Tuning a nanobody against signal peptidase I

Target, signal peptidase I from Actinomycetes: MAWWIRVTVRGHSMSPTLHDGQRLVARRLRRHPRRGDVIVFRVPDDELPHRIKRVAAVAGDPLPDWLAPALPGLSHVPPGHVAVVGDNPRSQDSRQLGLVDCRDVLGRVPGT

Starting nanobody, numbered sequentially along the chain: EVQLVESGGGLVQAGGSLRLSCVASGITISNDGLAWYRQPPGNERDWVATIARDETFYADSVKGRFTVSRDNAKNTLYLQMNSLEPEDTATYYCWDDDNRIWGQGTLVTVSS

Predicted starting complex, target first:
Amino acid sequence: MAWWIRVTVRGHSMSPTLHDGQRLVARRLRRHPRRGDVIVFRVPDDELPHRIKRVAAVAGDPLPDWLAPALPGLSHVPPGHVAVVGDNPRSQDSRQLGLVDCRDVLGRVPGT
Amino acid sequence: EVQLVESGGGLVQAGGSLRLSCVASGITISNDGLAWYRQPPGNERDWVATIARDETFYADSVKGRFTVSRDNAKNTLYLQMNSLEPEDTATYYCWDDDNRIWGQGTLVTVSS
Repeated sequence: MAWWIRVTVRGHSMSPTLHDGQRLVARRLRRHPRRGDVIVFRVPDDELPHRIKRVAAVAGDPLPDWLAPALPGLSHVPPGHVAVVGDNPRSQDSRQLGLVDCRDVLGRVPGT
Repeated sequence: EVQLVESGGGLVQAGGSLRLSCVASGITISNDGLAWYRQPPGNERDWVATIARDETFYADSVKGRFTVSRDNAKNTLYLQMNSLEPEDTATYYCWDDDNRIWGQGTLVTVSS
């Protein structure tokens, strides 16, 4: 079983932290992500094998102000989920992607 | 106090070798997630190598030239750098992923 996975960054959503085409390794998580972690995750029905974003909020956190209008009926991040954002301010985030189910997280990018 | 301290950097001619050390104090180094990164002058920090238990992983640009290893009795991570090229010029940092701490860096300058 691989504890680490090879990842190629695609696109600019994590600029300047990560650049398009960058090759790195991500660590499989044994626990849920923490705030500030950069995670690699699948989006169901997405043509890309994975996306890479930063965790903005974790289960039990209040929804960030920028996110709350896009998720009416929620005040807090529900169990087993996280909210995500790109380091590039022009990138997609949980407003478009929704909350990320922790079961879809493939790994965490160290050193970010 | 918990810290990682890199040493062994310096000026070396192209084709030469250096061995970097990263000594941990206040913690035991991670068994599953120790890594080297480097930051070339004026550029972003790039992943170089990871050691996790019995496995090692290398960036394509250093594969075959660099070897990561550790000595648990000395609480130390190593990077053996052979066949150095001017493009290897950077500040080299160690990262302990379990403790989520960086070292302070050691400068390697490779002259042509």

All structures and changes in binding described here were predicted, and none was measured.

In trial 1, introducing D97->E, D98->A and R100->N into the binder's CDR3 was a large setback for predicted binding. In the starting design, which served as the baseline, binder D97 formed salt bridges with target R27 and R108, binder D98 with target R27, and binder R100 with target D37. The variant could not be placed reliably on the target, plausibly because this whole charge network was disturbed at once.

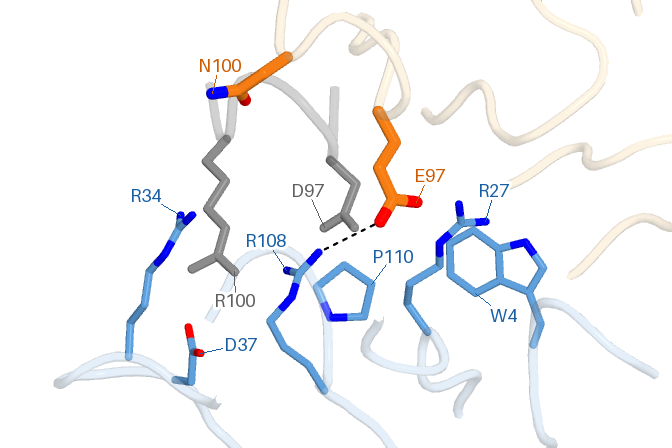
D97->E and R100->N near target R27, D37 and R108, with old side chains gray, new ones orange and target residues blue. These views use one predicted model apiece and draw its polar contacts as dashes; the description keeps to bonds found in a majority of the models.

In trial 2, the binder with F57->N in CDR2 was a stronger predicted hit than the baseline. The phenylalanine had rested against target W4 and V25, whereas the asparagine made no lasting contact. Elsewhere, binder D32 and A52 gained contact with target W3, and binder W47 with target R6, while binder W95 lost its packing against target G111. The benefit may have come from these surrounding adjustments. This variant became the baseline.

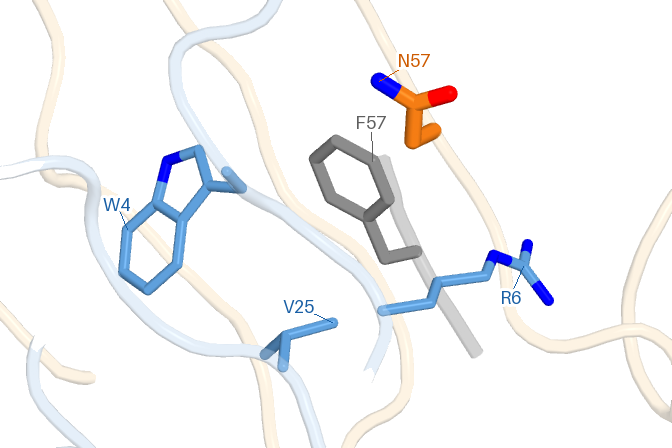
F57->N beside target W4, R6 and V25.

In trial 3, the expected effect on affinity of D32->I in CDR1, E55->V in CDR2 and W95->V in CDR3 was highly detrimental. Binder D32 had touched target W3 and made a backbone hydrogen bond to target W4. Binder E55 had grazed the target's N-terminus, and binder W95 had leaned on target P110. With three aliphatic replacements, no dependable complex emerged, and the fault could not be assigned to any one.

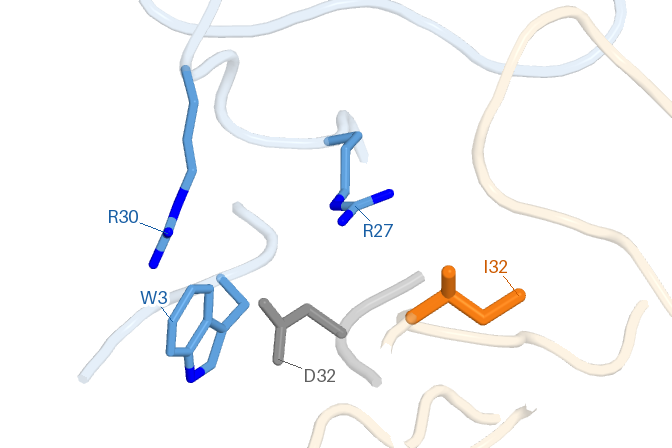
D32->I near target W3, R27 and R30, with the variant overlaid on the baseline pose.

In trial 4, R53->V in CDR2, with W95->I and R100->Y in CDR3, greatly weakened modelled binding. Binder R53 had lain against target W3, and binder W95 against target P110. Binder R100 had packed against target R34 and R108, despite their like charge, while pairing with target D37. Tyrosine cannot supply that salt bridge, which may have mattered, but the variant's position was too uncertain to tell.

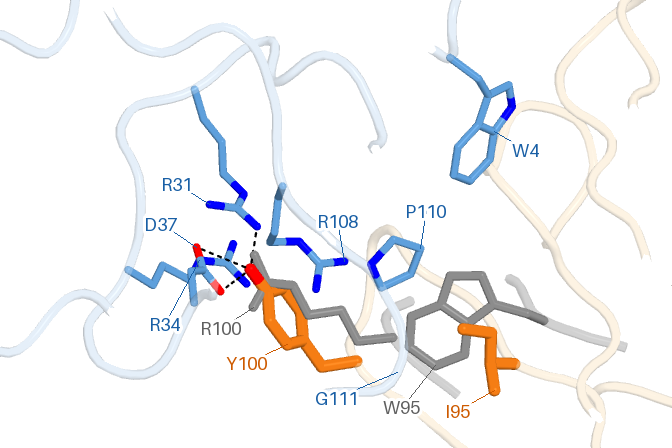
R100->Y and W95->I near target R34, D37, R108 and P110.

In trial 5, E55->D in CDR2 was a neutral change for predicted binding. Glutamate had brushed target M1, A2 and W3, and the shorter aspartate brushed only W3. The charge was preserved and little contact was at stake, which probably explained the indifference. The baseline kept E55.

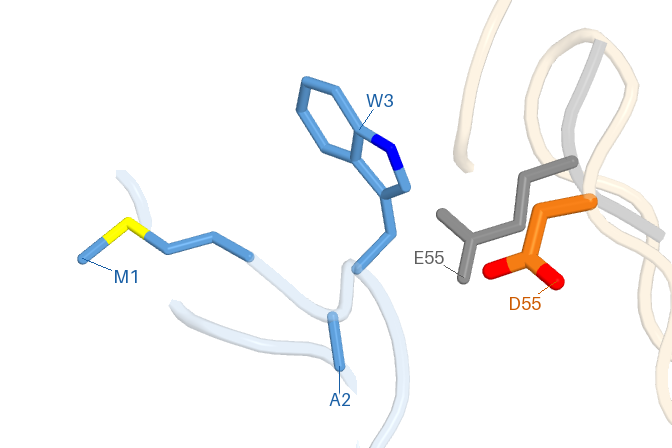
E55->D beside target M1, A2 and W3.

In trial 6, the binder with D32->G and G33->T in CDR1 and R100->Q in CDR3 was a far weaker predicted hit. No trustworthy binding arrangement was found. The changes removed the side chain at binder position 32, next to target W3, added bulk where binder G33 approached target W4 and R27, and took away the charge that paired with target D37. Any of these could have contributed.

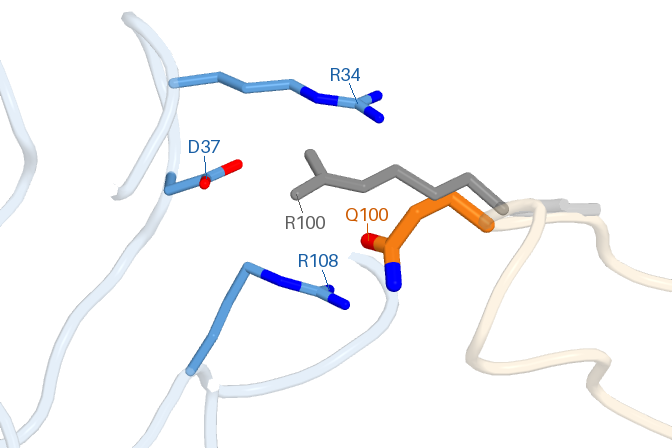
R100->Q near target R34, D37 and R108, with the variant overlaid on the baseline pose.

In trial 7, the computed effect on affinity of L34->V in CDR1, with R53->G and E55->R in CDR2, was detrimental. Binder position 34 only skimmed target W4 before and after. Glycine gave up the contact of binder R53 with target W3, while the new R55 hydrogen-bonded to the backbone of target M1. Binder D32 also gained salt bridges to target R27 and R30, and binder N57 a hydrogen bond to target R6. With these gains, the contacts did not readily explain the decline.

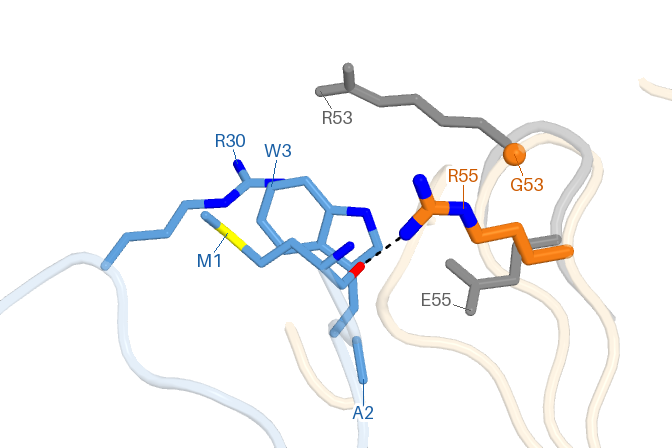
E55->R and R53->G near target M1, A2, W3 and R30.

In trial 8, G33->R in CDR1 sharply weakened predicted binding. The glycine had sat at the edge of contact with target W4 and R27, and with arginine the binder had no well-defined placement. A long side chain probably lacked room there, and its positive charge may also have been repelled by target R27.

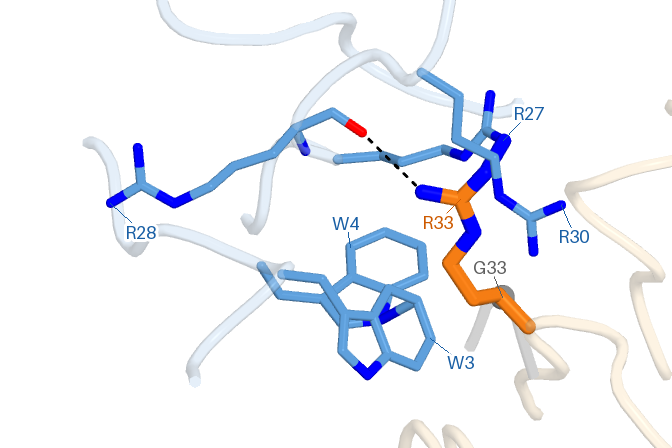
G33->R near target W3, W4, R27, R28 and R30.

In trial 9, introducing I29->L in CDR1, with R53->K and N57->F in CDR2, was an improvement for predicted binding. Binder position 29 made no persistent contact in either form, and lysine lost the arginine's contact with target W3. The restored F57 lay against target W4, R6 and V25. The binder also shifted: its D32 traded contact with target W3 and a backbone hydrogen bond to target W4 for packing and another hydrogen bond with that same W4, plus a salt bridge to target R27. Binder W47 lost contact with target R6.

Removing F57 had helped in trial 2, so its value may have depended on the pose, or the accompanying changes may have supplied the gain. All three entered the baseline.

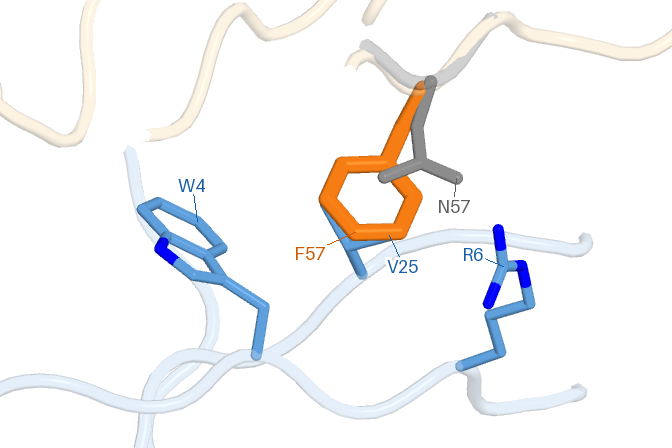
N57->F beside target W4, R6 and V25, with the old binder overlaid on the new pose.

In trial 10, the binder with D97->E in CDR3 was a weaker predicted hit than the baseline. Aspartate had bridged target R27 and R108. Glutamate kept the bridge to R108 and the contact with target P110 but lost R27, and some packing elsewhere was exchanged. Since the charge was unchanged, the extra methylene group probably put the carboxylate out of position to serve both arginines.

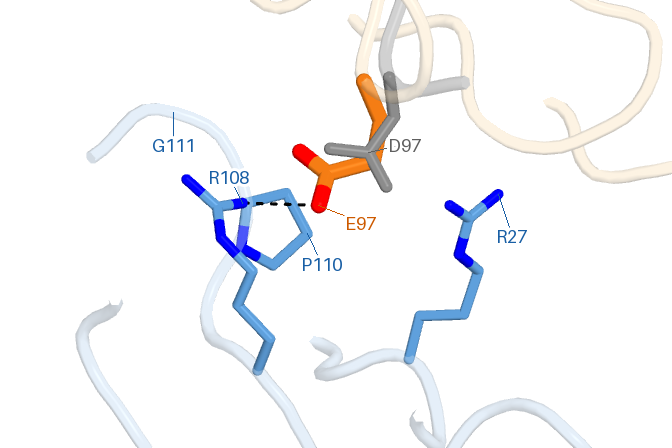
D97->E beside target R27, R108, P110 and G111.

In trial 11, the expected effect on affinity of F57->I in CDR2, with W95->F and D97->Q in CDR3, was severely detrimental. Binder F57 had covered target W4, R6 and V25, and binder W95 had met target G111. Both became smaller, while glutamine removed the charge that held target R27 and R108. The lost salt bridges were a plausible cause, although no reliable complex was available to show it.

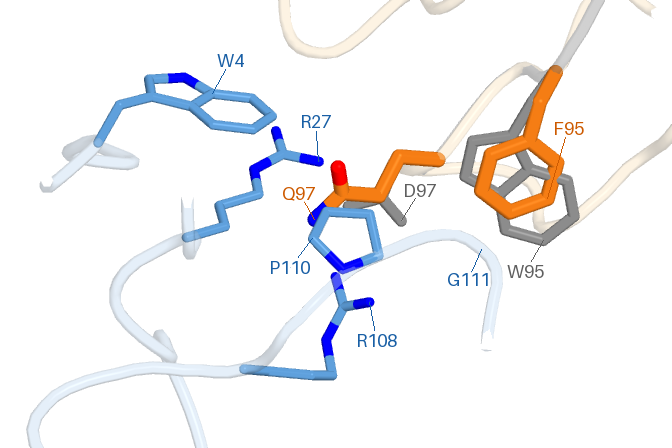
D97->Q and W95->F near target R27, R108, P110 and G111, with the variant overlaid on the baseline pose.

In trial 12, G33->F in CDR1, T50->R in CDR2 and D97->E in CDR3 greatly weakened computed binding. Binder T50 had sat against target W4, with binder G33 close by, so two large replacements may have crowded that ring. The glutamate had already been unfavorable alone. The variant's own contacts could not be established.

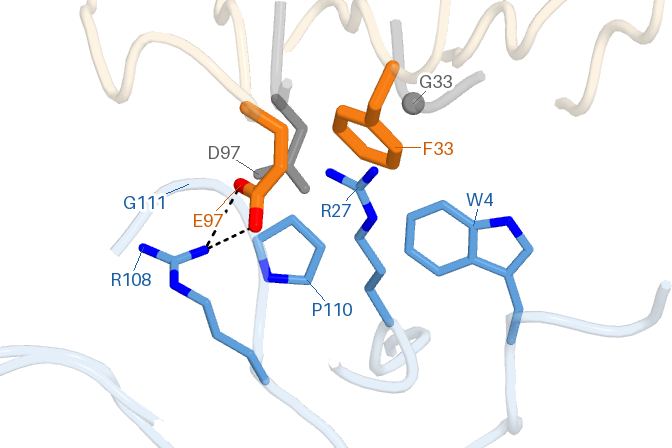
D97->E and G33->F near target W4, R27, R108 and P110.

In trial 13, introducing G33->D in CDR1, E55->D in CDR2 and N99->R in CDR3 was a major setback for predicted binding. In this baseline, binder E55 formed a salt bridge with target R6, and binder N99 had no regular partner. The variant found no convincing fit. An acid at binder position 33 might seem suited to nearby target R27, but the result agreed with trial 8 in suggesting a shortage of space, whatever the charge.

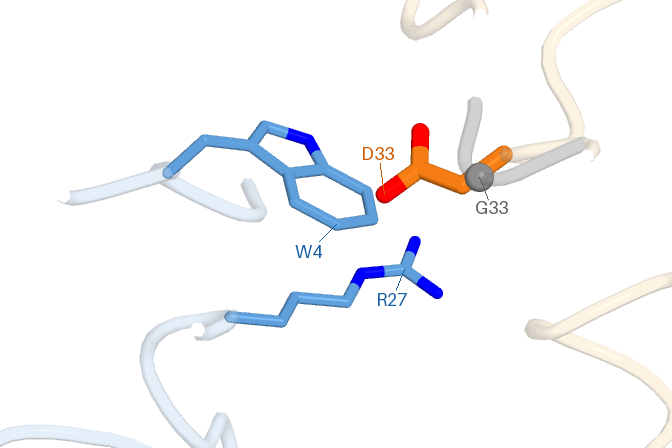
G33->D near target W4 and R27, with the variant overlaid on the baseline pose.

In trial 14, the binder with E55->D alone was predicted to be a comparable hit to the baseline. The shorter CDR2 side chain lost the salt bridge to target R6 and found no stable substitute, suggesting that this bridge contributed little. The change was not kept.

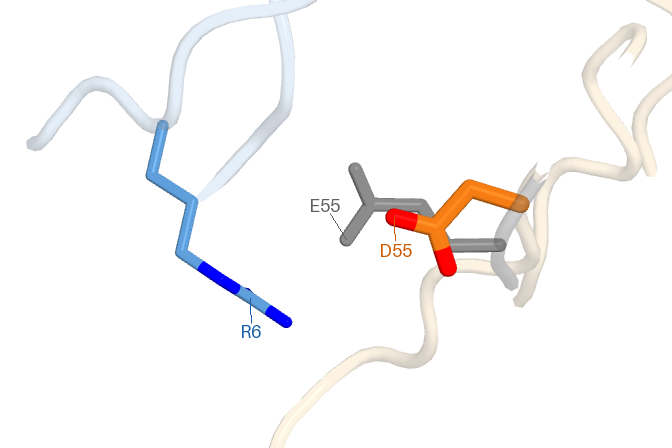
E55->D beside target R6.

In trial 15, essentially no effect on affinity was expected from D54->S in CDR2. Neither aspartate nor serine engaged the target consistently, so the lost charge apparently mattered little. The baseline kept D54.

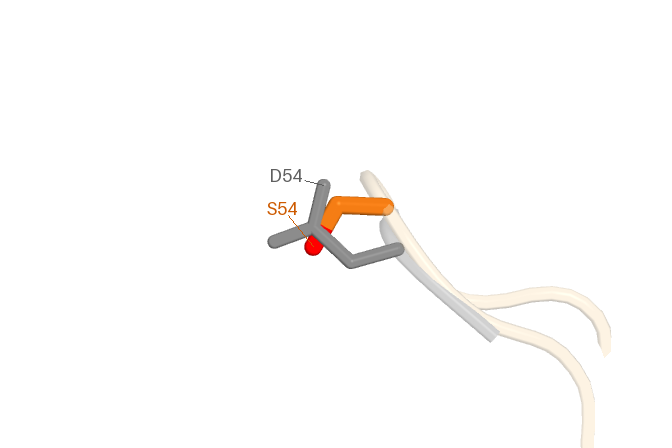
D54->S, with no target residue close enough to be drawn.

In trial 16, L34->V in CDR1, with W95->H and N99->R in CDR3, strengthened predicted binding. Binder positions 34 and 99 had no sustained target contact before or after. Tryptophan had pressed against target G111, which the smaller histidine only grazed. These contacts did not explain the gain, and no single change could be credited. All three were carried into the baseline.

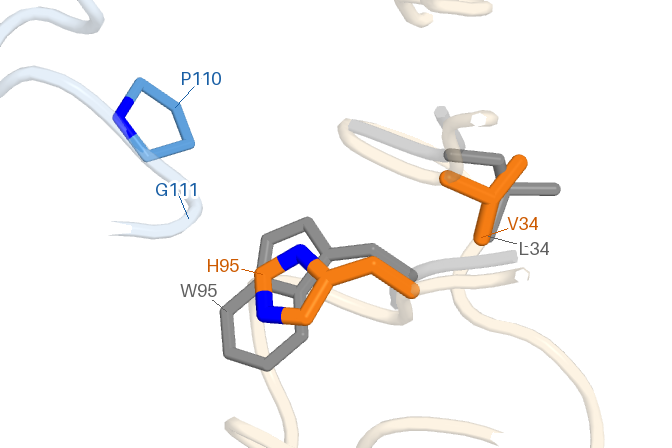
W95->H and L34->V with target P110 and G111.

In trial 17, D97->E, introduced into this binder's CDR3, was a large setback for predicted binding. This time glutamate lost the salt bridges to both target R27 and R108. It still touched target P110, and gained contact with target W4 and a backbone hydrogen bond to target R108. Binder D32 also lost its packing against target W4, and binder E44 against target P16. Losing both bridges may explain why the penalty exceeded that in trial 10.

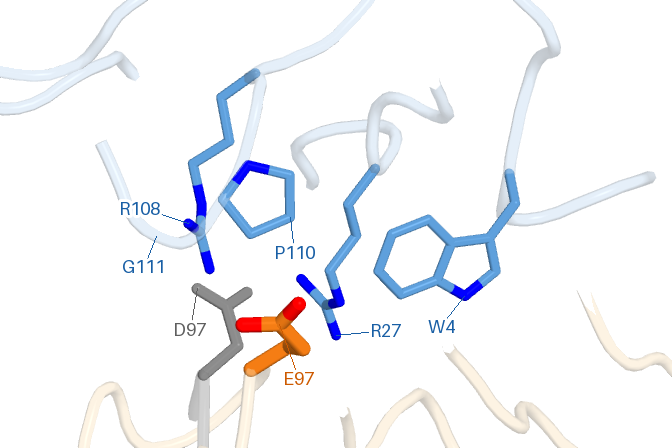
D97->E beside target W4, R27, R108 and P110.

In trial 18, the binder with D32->N and G33->I in CDR1 and D97->N in CDR3 was a far weaker predicted hit. Both aspartates had formed salt bridges with target R27, and binder D97 another with target R108. Asparagine preserved their approximate shape but not their charge, while isoleucine added bulk near target W4. Either effect may have been why the binder could not be positioned with any certainty.

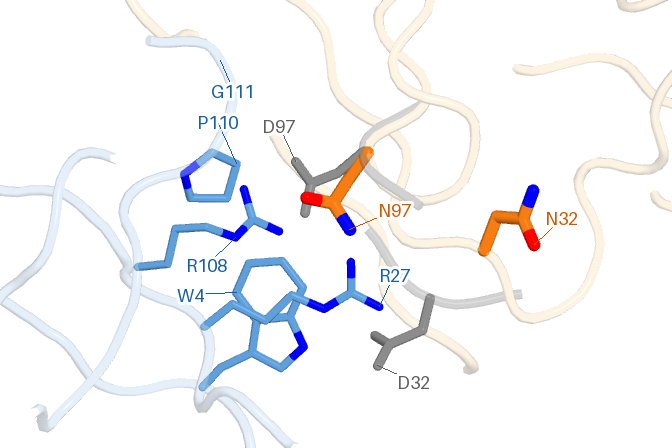
D97->N and D32->N near target W4, R27 and R108, with the variant overlaid on the baseline pose.

The best design came from trial 16 and differed from the start by I29->L, L34->V, R53->K, W95->H and N99->R. It was predicted to bind far better than the starting nanobody, through a confidently modelled interface.

Final sequence: EVQLVESGGGLVQAGGSLRLSCVASGITLSNDGVAWYRQPPGNERDWVATIAKDETFYADSVKGRFTVSRDNAKNTLYLQMNSLEPEDTATYYCHDDDRRIWGQGTLVTVSS

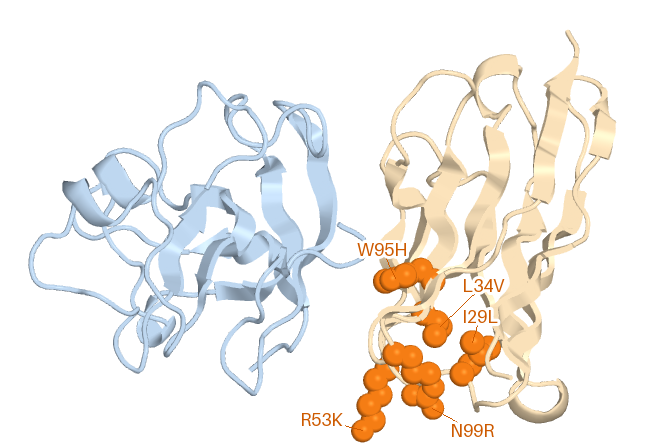
The final complex, with the target pale blue, the binder pale orange and side chains that differ from the start as orange spheres.

Overall, the predictions favored a binder that met this target's arginines with well-placed acids. The clearest case was aspartate at binder position 97, bridging target R27 and R108, where even glutamate was unfavorable. Binder D32 and D98 also paired with target R27, binder D60 with target R23, and the positive binder R100 with target D37, although none of these was changed alone.

The favored interface also surrounded target W4 with binder D32, the small T50 and A52, and F57, though an aromatic residue at 57 was not always preferred. In the binder's framework, which was never varied, aromatic residues supplied further packing: W47 against target L24 and V25, and Y37 and W102 against target G111. Binder positions 54 and 55 tolerated modest changes, and position 95 accepted histidine in combination. The predictions argued against lengthening binder D97, against replacing binder G33 with anything larger, and against combinations that removed the charges at binder positions 32, 97 or 100.